# Side-chain changes in a minibinder against molluscan Autophagy-related protein 101

This site on Autophagy-related protein 101 poses a mixed chemical problem. An exposed strand edge offers backbone hydrogen bonds, while the helix beside it presents greasy side chains bordered by polar and acidic ones. A binder has to accommodate both.

Target sequence: MNARSQVIQLTVEGRQIEEVVLGLFHTILLNRTTGKHNYTKDRNFTIGSLAVQDIDCDFLDFTYVKIVSKELDAYLKKEVSQFRDMLRHSEGQQSGQIMLEFYRKQRNRWLFQGDVFPWEVWSLKLDIINLSTENERSEFKEKLSHQVMDKVFYILDVINRHEYVPSTPPKEDEELVYDTSFTDIQPYLFRVS

Starting binder, 63 residues: MDDDDDDDGDALLIVKRRKSDGNELIIVQVFDDDDDDDDDETVIEVYERRGDELTLIETRVIR

Predicted complex (target, then binder):
């Protein structure tokens, strides 16, 4: 079974890299994360509340909603800052890709460490533009903010088509589909690369 | 916009964009209204905010 793969390509200024990536990744994660599952029976459960917070961008005319989680914040900040630093320190033509991948595991192969099965991959391909004047930066900021909102529409349209999302597992298989290590949230297993 | 959160149907602001005229465009996703519905329907609402006025300008249903 091949993973469903989506590619989003944008041109951004170096100062906008983190906000674009985090804004799009949190939009994706909002649709792939719940509060903690509280099982009442093998396949029946209730779901705890998911805490969220508005984030106003400094370099975009854009506010996005992030999931309130210390562990998620630390993980995403590390990965996205490393990606930003790689792109901002390159000379010449600057482009790069960062991915958010959702996967599942098989119980009979957890000892092998390599038996993960991606089912959804989001690739952000960023090209870096350098602008010389504040008028150019202001016009580009407005244009990019519009484009980011268009990408949010695209994400919401795709991510809410459910035919490839793993079925809810029984309790003993919960950790094969979800990351149960978070304190207050329960995302599908995911990684950034 | 926090003024219209009577929380029927678990609606969540997803993003907000400020336009050059000072107005805002807001995307809201209505998450499942619970229960075991398998219709795969998701509702996206788009609002425009003009000062204190909030106007629904688009509804998208995703199946």

Every structure and binding outcome here comes from computation, not experiment. Each variant is compared with the template, meaning the best design so far.

## The pairing strand and the helix face

With I27Y+R18K, the predicted affinity of the binder for the target falls sharply. In the template, I27 on strand 2 lies against target M149 and F153, while R18 on strand 1 meets target D61 through both backbone hydrogen bonding and a salt bridge. Tyrosine adds bulk, and lysine keeps the charge but offers fewer hydrogen bonds. The variant has no reliable pose, and neither change can be blamed alone.

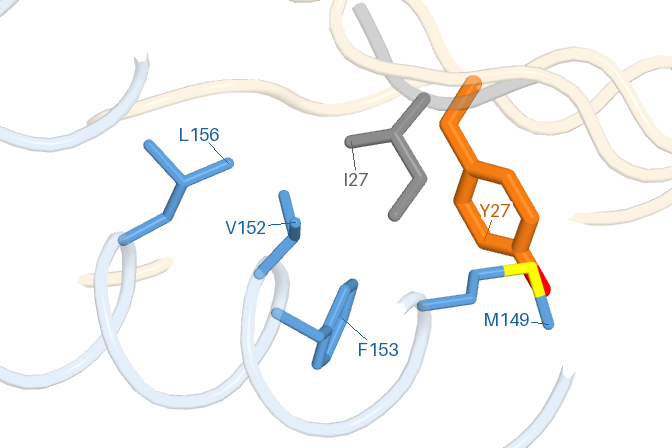
I27Y near target M149, V152, F153 and L156, with the old side chain gray, the new one orange and target residues blue. Dashes in these pictures mark polar contacts in a single prediction; the text counts only contacts that most of the models share.

Predicted affinity after L25Y is greatly reduced. The strand 2 leucine rests on target M149. A longer, rigid ring may not fit there, though the model cannot place this variant well enough to show it.

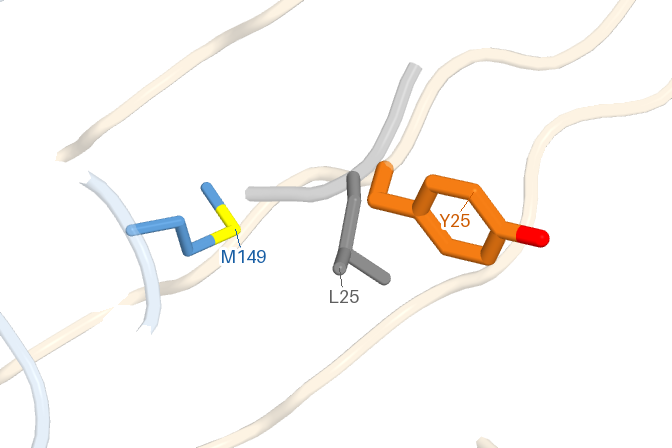
L25Y beside target M149, with the variant laid onto the earlier design's pose.

According to the prediction, I14L makes the binder worse at holding the target. I14 pairs its backbone with target V65 and touches L156. Leucine is equally greasy but lacks the beta branching that favors strands, a possible explanation given that the new pose is uncertain.

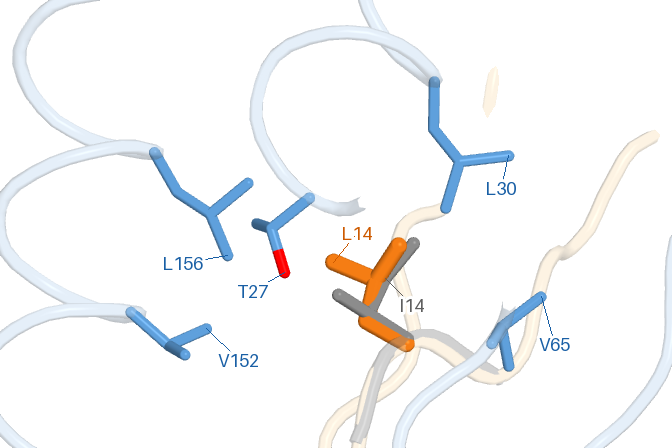
I14L among target T27, L30, V65, V152 and L156.

L12F+K16M leaves modelled affinity far below the template's. Both positions are on strand 1, where L12 contacts target L30 and V52, and K16 pairs with and leans on target T63. One change adds a ring and the other removes a charge. No trustworthy pose emerges, and their effects cannot be separated.

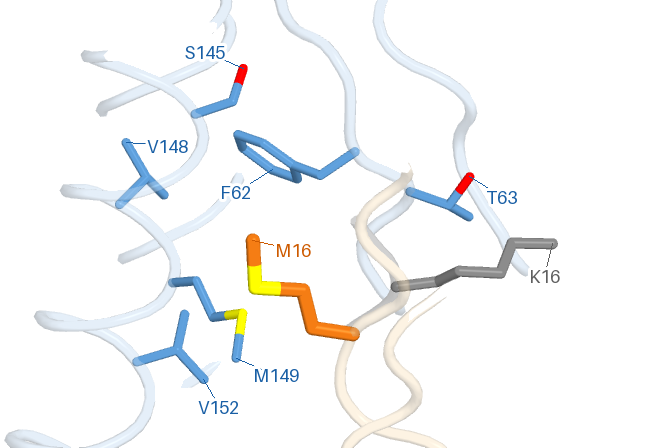
K16M with target F62, T63, M149 and nearby residues.

## The loops and flanking strand positions

With S20T, predicted affinity drops steeply. The loop serine hydrogen-bonds to target E142. Threonine keeps the hydroxyl, so its extra methyl may disturb the loop's shape, but the docking is too uncertain to confirm that.

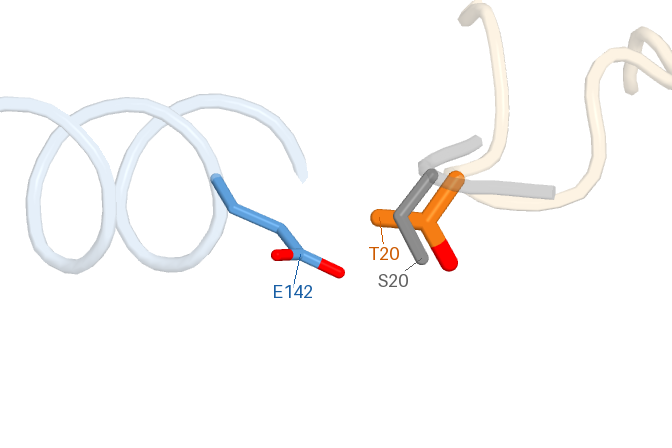
S20T beside target E142.

Computed affinity after L25P+R60Y is much lower. L25 covers target M149, and R60 on strand 4 lies against target F153. Proline removes a backbone NH and usually disrupts strands, while tyrosine replaces a flexible cation with a ring. Either could hurt, and there is no dependable pose to inspect.

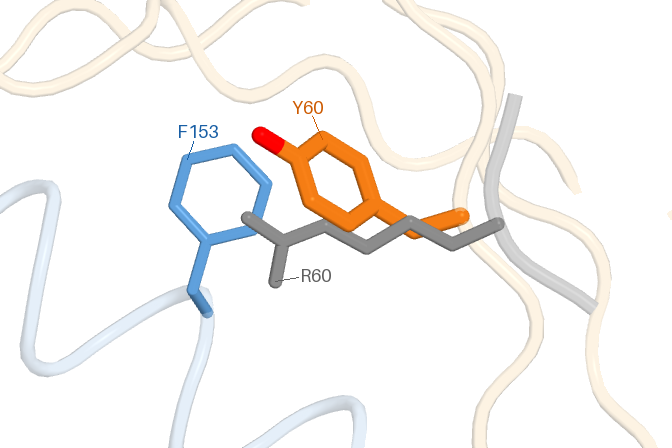
R60Y beside target F153, with the variant laid onto the earlier design's pose.

The model finds that D40E makes the binder about as good at holding the target as before. The loop aspartate touches target H162, whereas glutamate finds no lasting partner. That contact seems dispensable, and the template keeps D40.

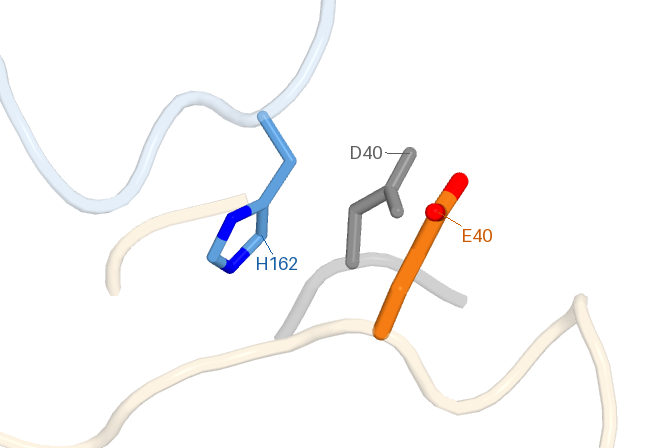
D40E near target H162.

K16T puts predicted affinity well below the template's. Threonine suits strands and could in principle keep the backbone pairing with target T63, yet the variant cannot be placed with confidence. Lysine's reach or charge may matter, since both replacements tried here remove the charge and shorten the side chain.

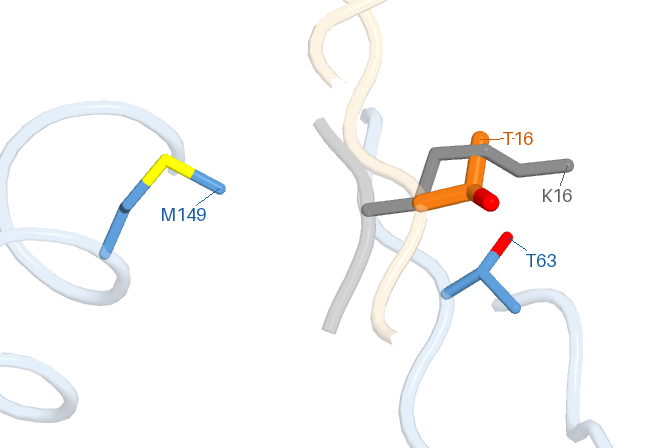
K16T near target T63 and M149, with the variant laid onto the earlier design's pose.

With S20P, predicted affinity rises. Serine's hydrogen bond to target E142 gives way to simple packing by the proline ring. Proline restricts the backbone and may hold the loop in a useful shape. Together with the threonine result, this suggests that conformation matters more here than a hydroxyl. S20P joins the template.

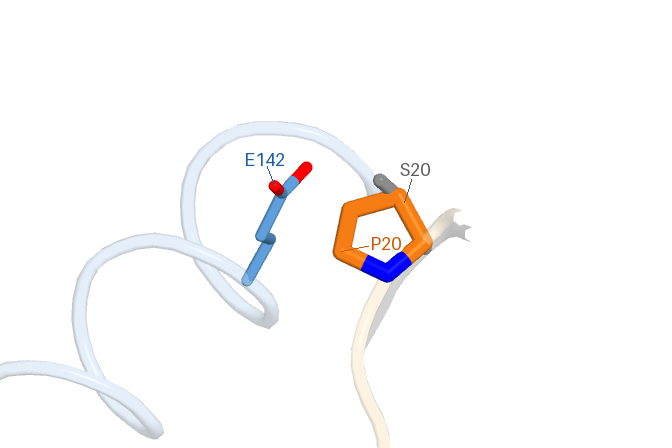
S20P beside target E142.

Modelled affinity after R17N+P20R is sharply reduced. R17 on strand 1 lies along target S145, H146 and M149. Asparagine keeps the M149 contact and hydrogen-bonds to H146 and the D61 backbone, but no longer reaches S145. R20 adds a salt bridge to target E142. Elsewhere, binder V15 gains contact with M149 and R18 loses its bridge to D61. The new polar bonds apparently fail to repay the loss of proline, the long side chain at 17, or both.

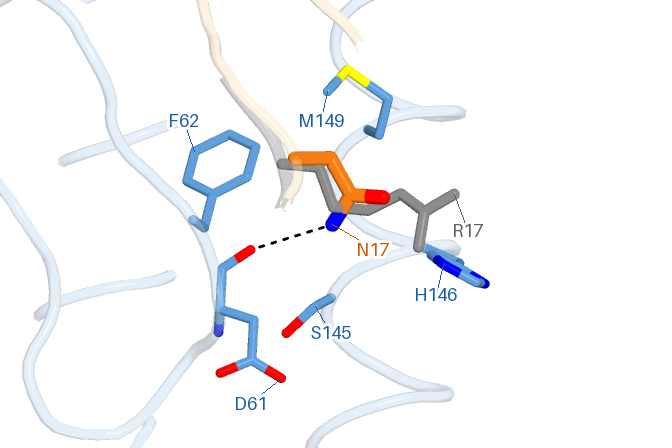
R17N among target D61, F62, S145, H146 and M149.

According to the prediction, Q29N+V46I makes the binder much worse at holding the target. Q29 on strand 2 hydrogen-bonds to target N31 and N160, and V46 on strand 3 touches target F153. The shorter amide might fall short, or the extra carbon might crowd the ring. With an unreliable pose and two changes, the cause stays open.

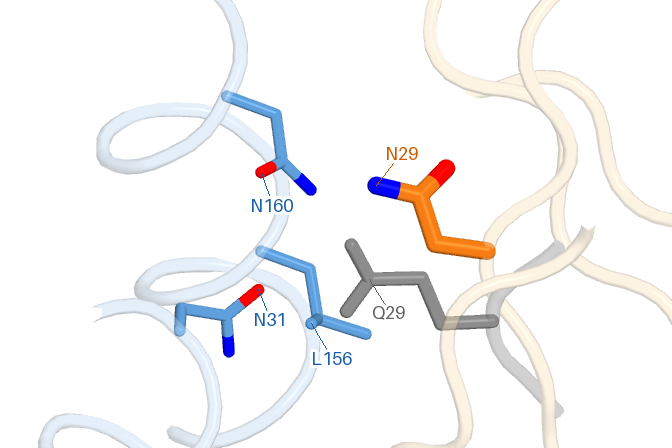
Q29N near target N31, L156 and N160.

P20K lowers computed affinity relative to the template. Lysine keeps the packing against target E142 and adds a salt bridge. As in the arginine variant, binder V15 gains M149 while R18 loses its bridge to D61. This time the loop change stands alone, suggesting that an exposed charge pair is worth less than proline's rigidity.

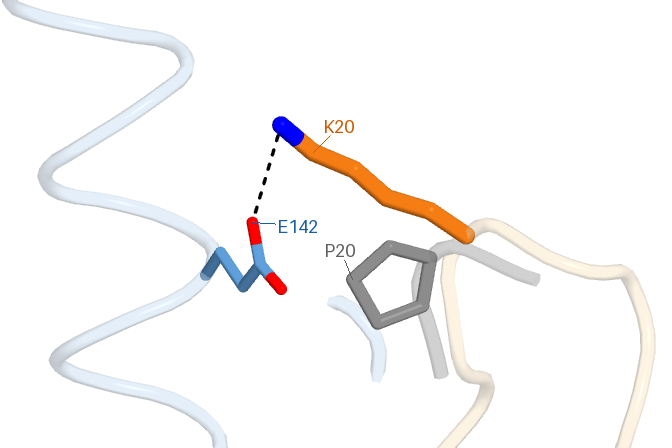
P20K beside target E142.

## The outer strand and the strand pairing

With E58R, predicted affinity goes up. The glutamate on strand 4 has no steady target contact, whereas arginine reaches target F153. Arginine can lie against an aromatic ring, and the charge reversal may also suit a helix carrying D157.

Other contacts shift too. Binder R60 gains a salt bridge to D157, R17 a hydrogen bond to H146, and V15 contact with M149. Binder L13 leaves target V65, V15 leaves Y64, and R18 loses its bridge to D61, so that bridge is apparently not essential. E58R is carried forward.

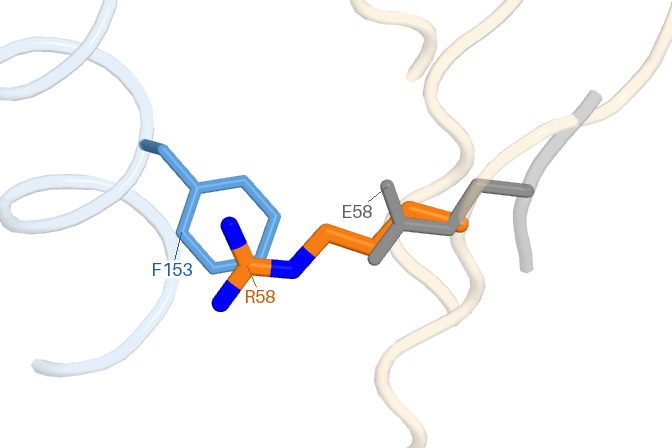
E58R beside target F153.

Predicted affinity after L12Y is reduced. Both leucine and tyrosine touch target L30 from strand 1, and binder L13 regains V65. These contacts do not explain the decline, although neither ring tried at position 12 appears in an improved variant.

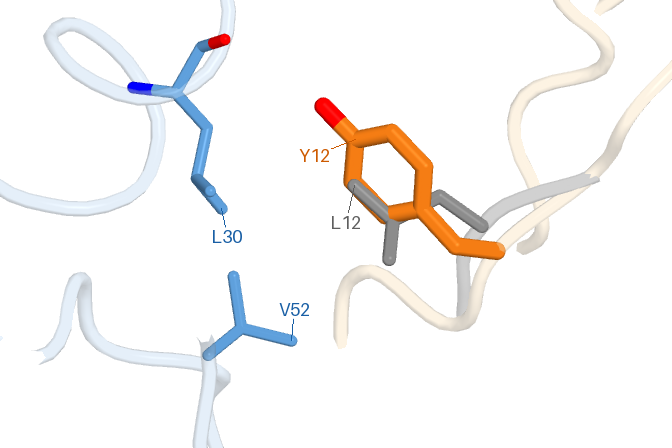
L12Y near target L30 and V52.

In the model, R18L weakens the binder's hold on the target. Both residues make the same backbone pairing with target D61, so the contacts show no obvious loss. A plausible reading is that a positive side chain suits the neighborhood of target D56 and D61 even without a steady salt bridge.

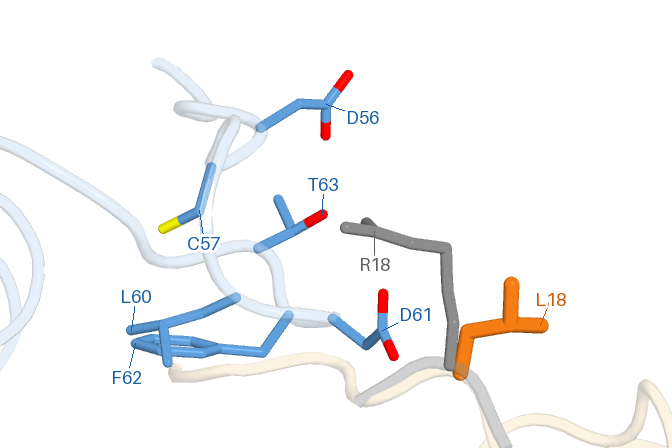
R18L among target D56, C57, L60, D61, F62 and T63.

V15A+R17E lifts predicted affinity above the template's. Alanine keeps valine's contacts with target F62, M149 and V152. Glutamate, like arginine, lies along target S145, H146 and M149 and hydrogen-bonds to H146. The visible gain is next door, where binder R18 forms a salt bridge with target D56 and a hydrogen bond to the C57 backbone. Smaller side chains may let strand 1 settle differently, but neither change is tested alone. Both are kept.

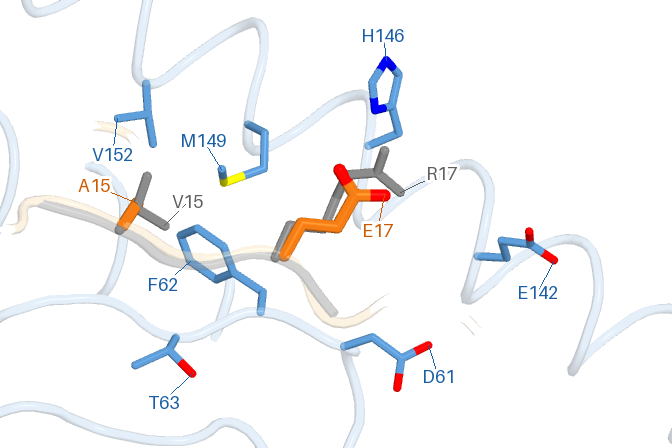
V15A+R17E near target F62, H146, M149, V152 and their neighbors.

## The assembled interface

The best design overall carries V15A+R17E+S20P+E58R. It is predicted to bind far better than the starting design, with a confidently modelled interface.

Final sequence: MDDDDDDDGDALLIAKERKPDGNELIIVQVFDDDDDDDDDETVIEVYERRGDELTLIRTRVIR

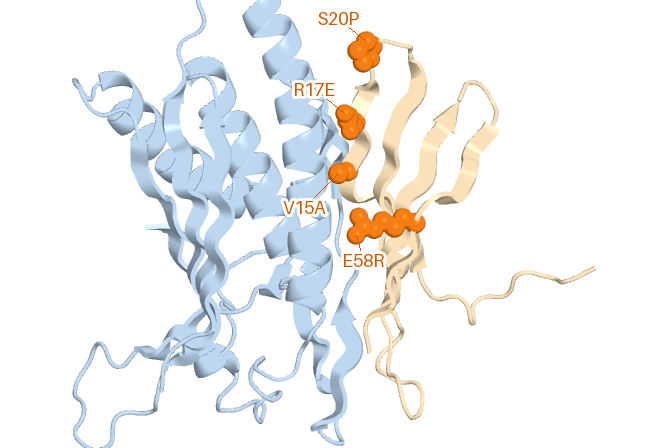
The whole final complex, with the target pale blue, the binder pale orange and side chains that differ from the start as orange spheres.

The predictions favor a binder that pairs with the target's strand edge, using the backbones of binder positions 14, 16 and 18 against target V65, T63 and D61. The preferred side chains there are isoleucine at 14, lysine at 16 and arginine at 18, which reaches the acidic D56 region.

Over target M149, V152, F153 and L156, they favor modest aliphatic side chains: binder A15, L25, I27, I44 and V46. At the rim, binder R58 and R60 flank F153, with R60 also bridging to D157. Binder Q29 bonds to target N31 and N160, and E17 to H146, although the support for E17 and A15 applies only to the pair. Proline is the best residue tried at loop position 20.

The predictions argue against tyrosine at 12 or 25, threonine at 16, leucine at 14 or 18, and threonine or lysine at 20. Every variant that introduces an aromatic ring fares worse, though several carry a second change. Even a new salt bridge can accompany weaker predicted binding, as it does at target E142.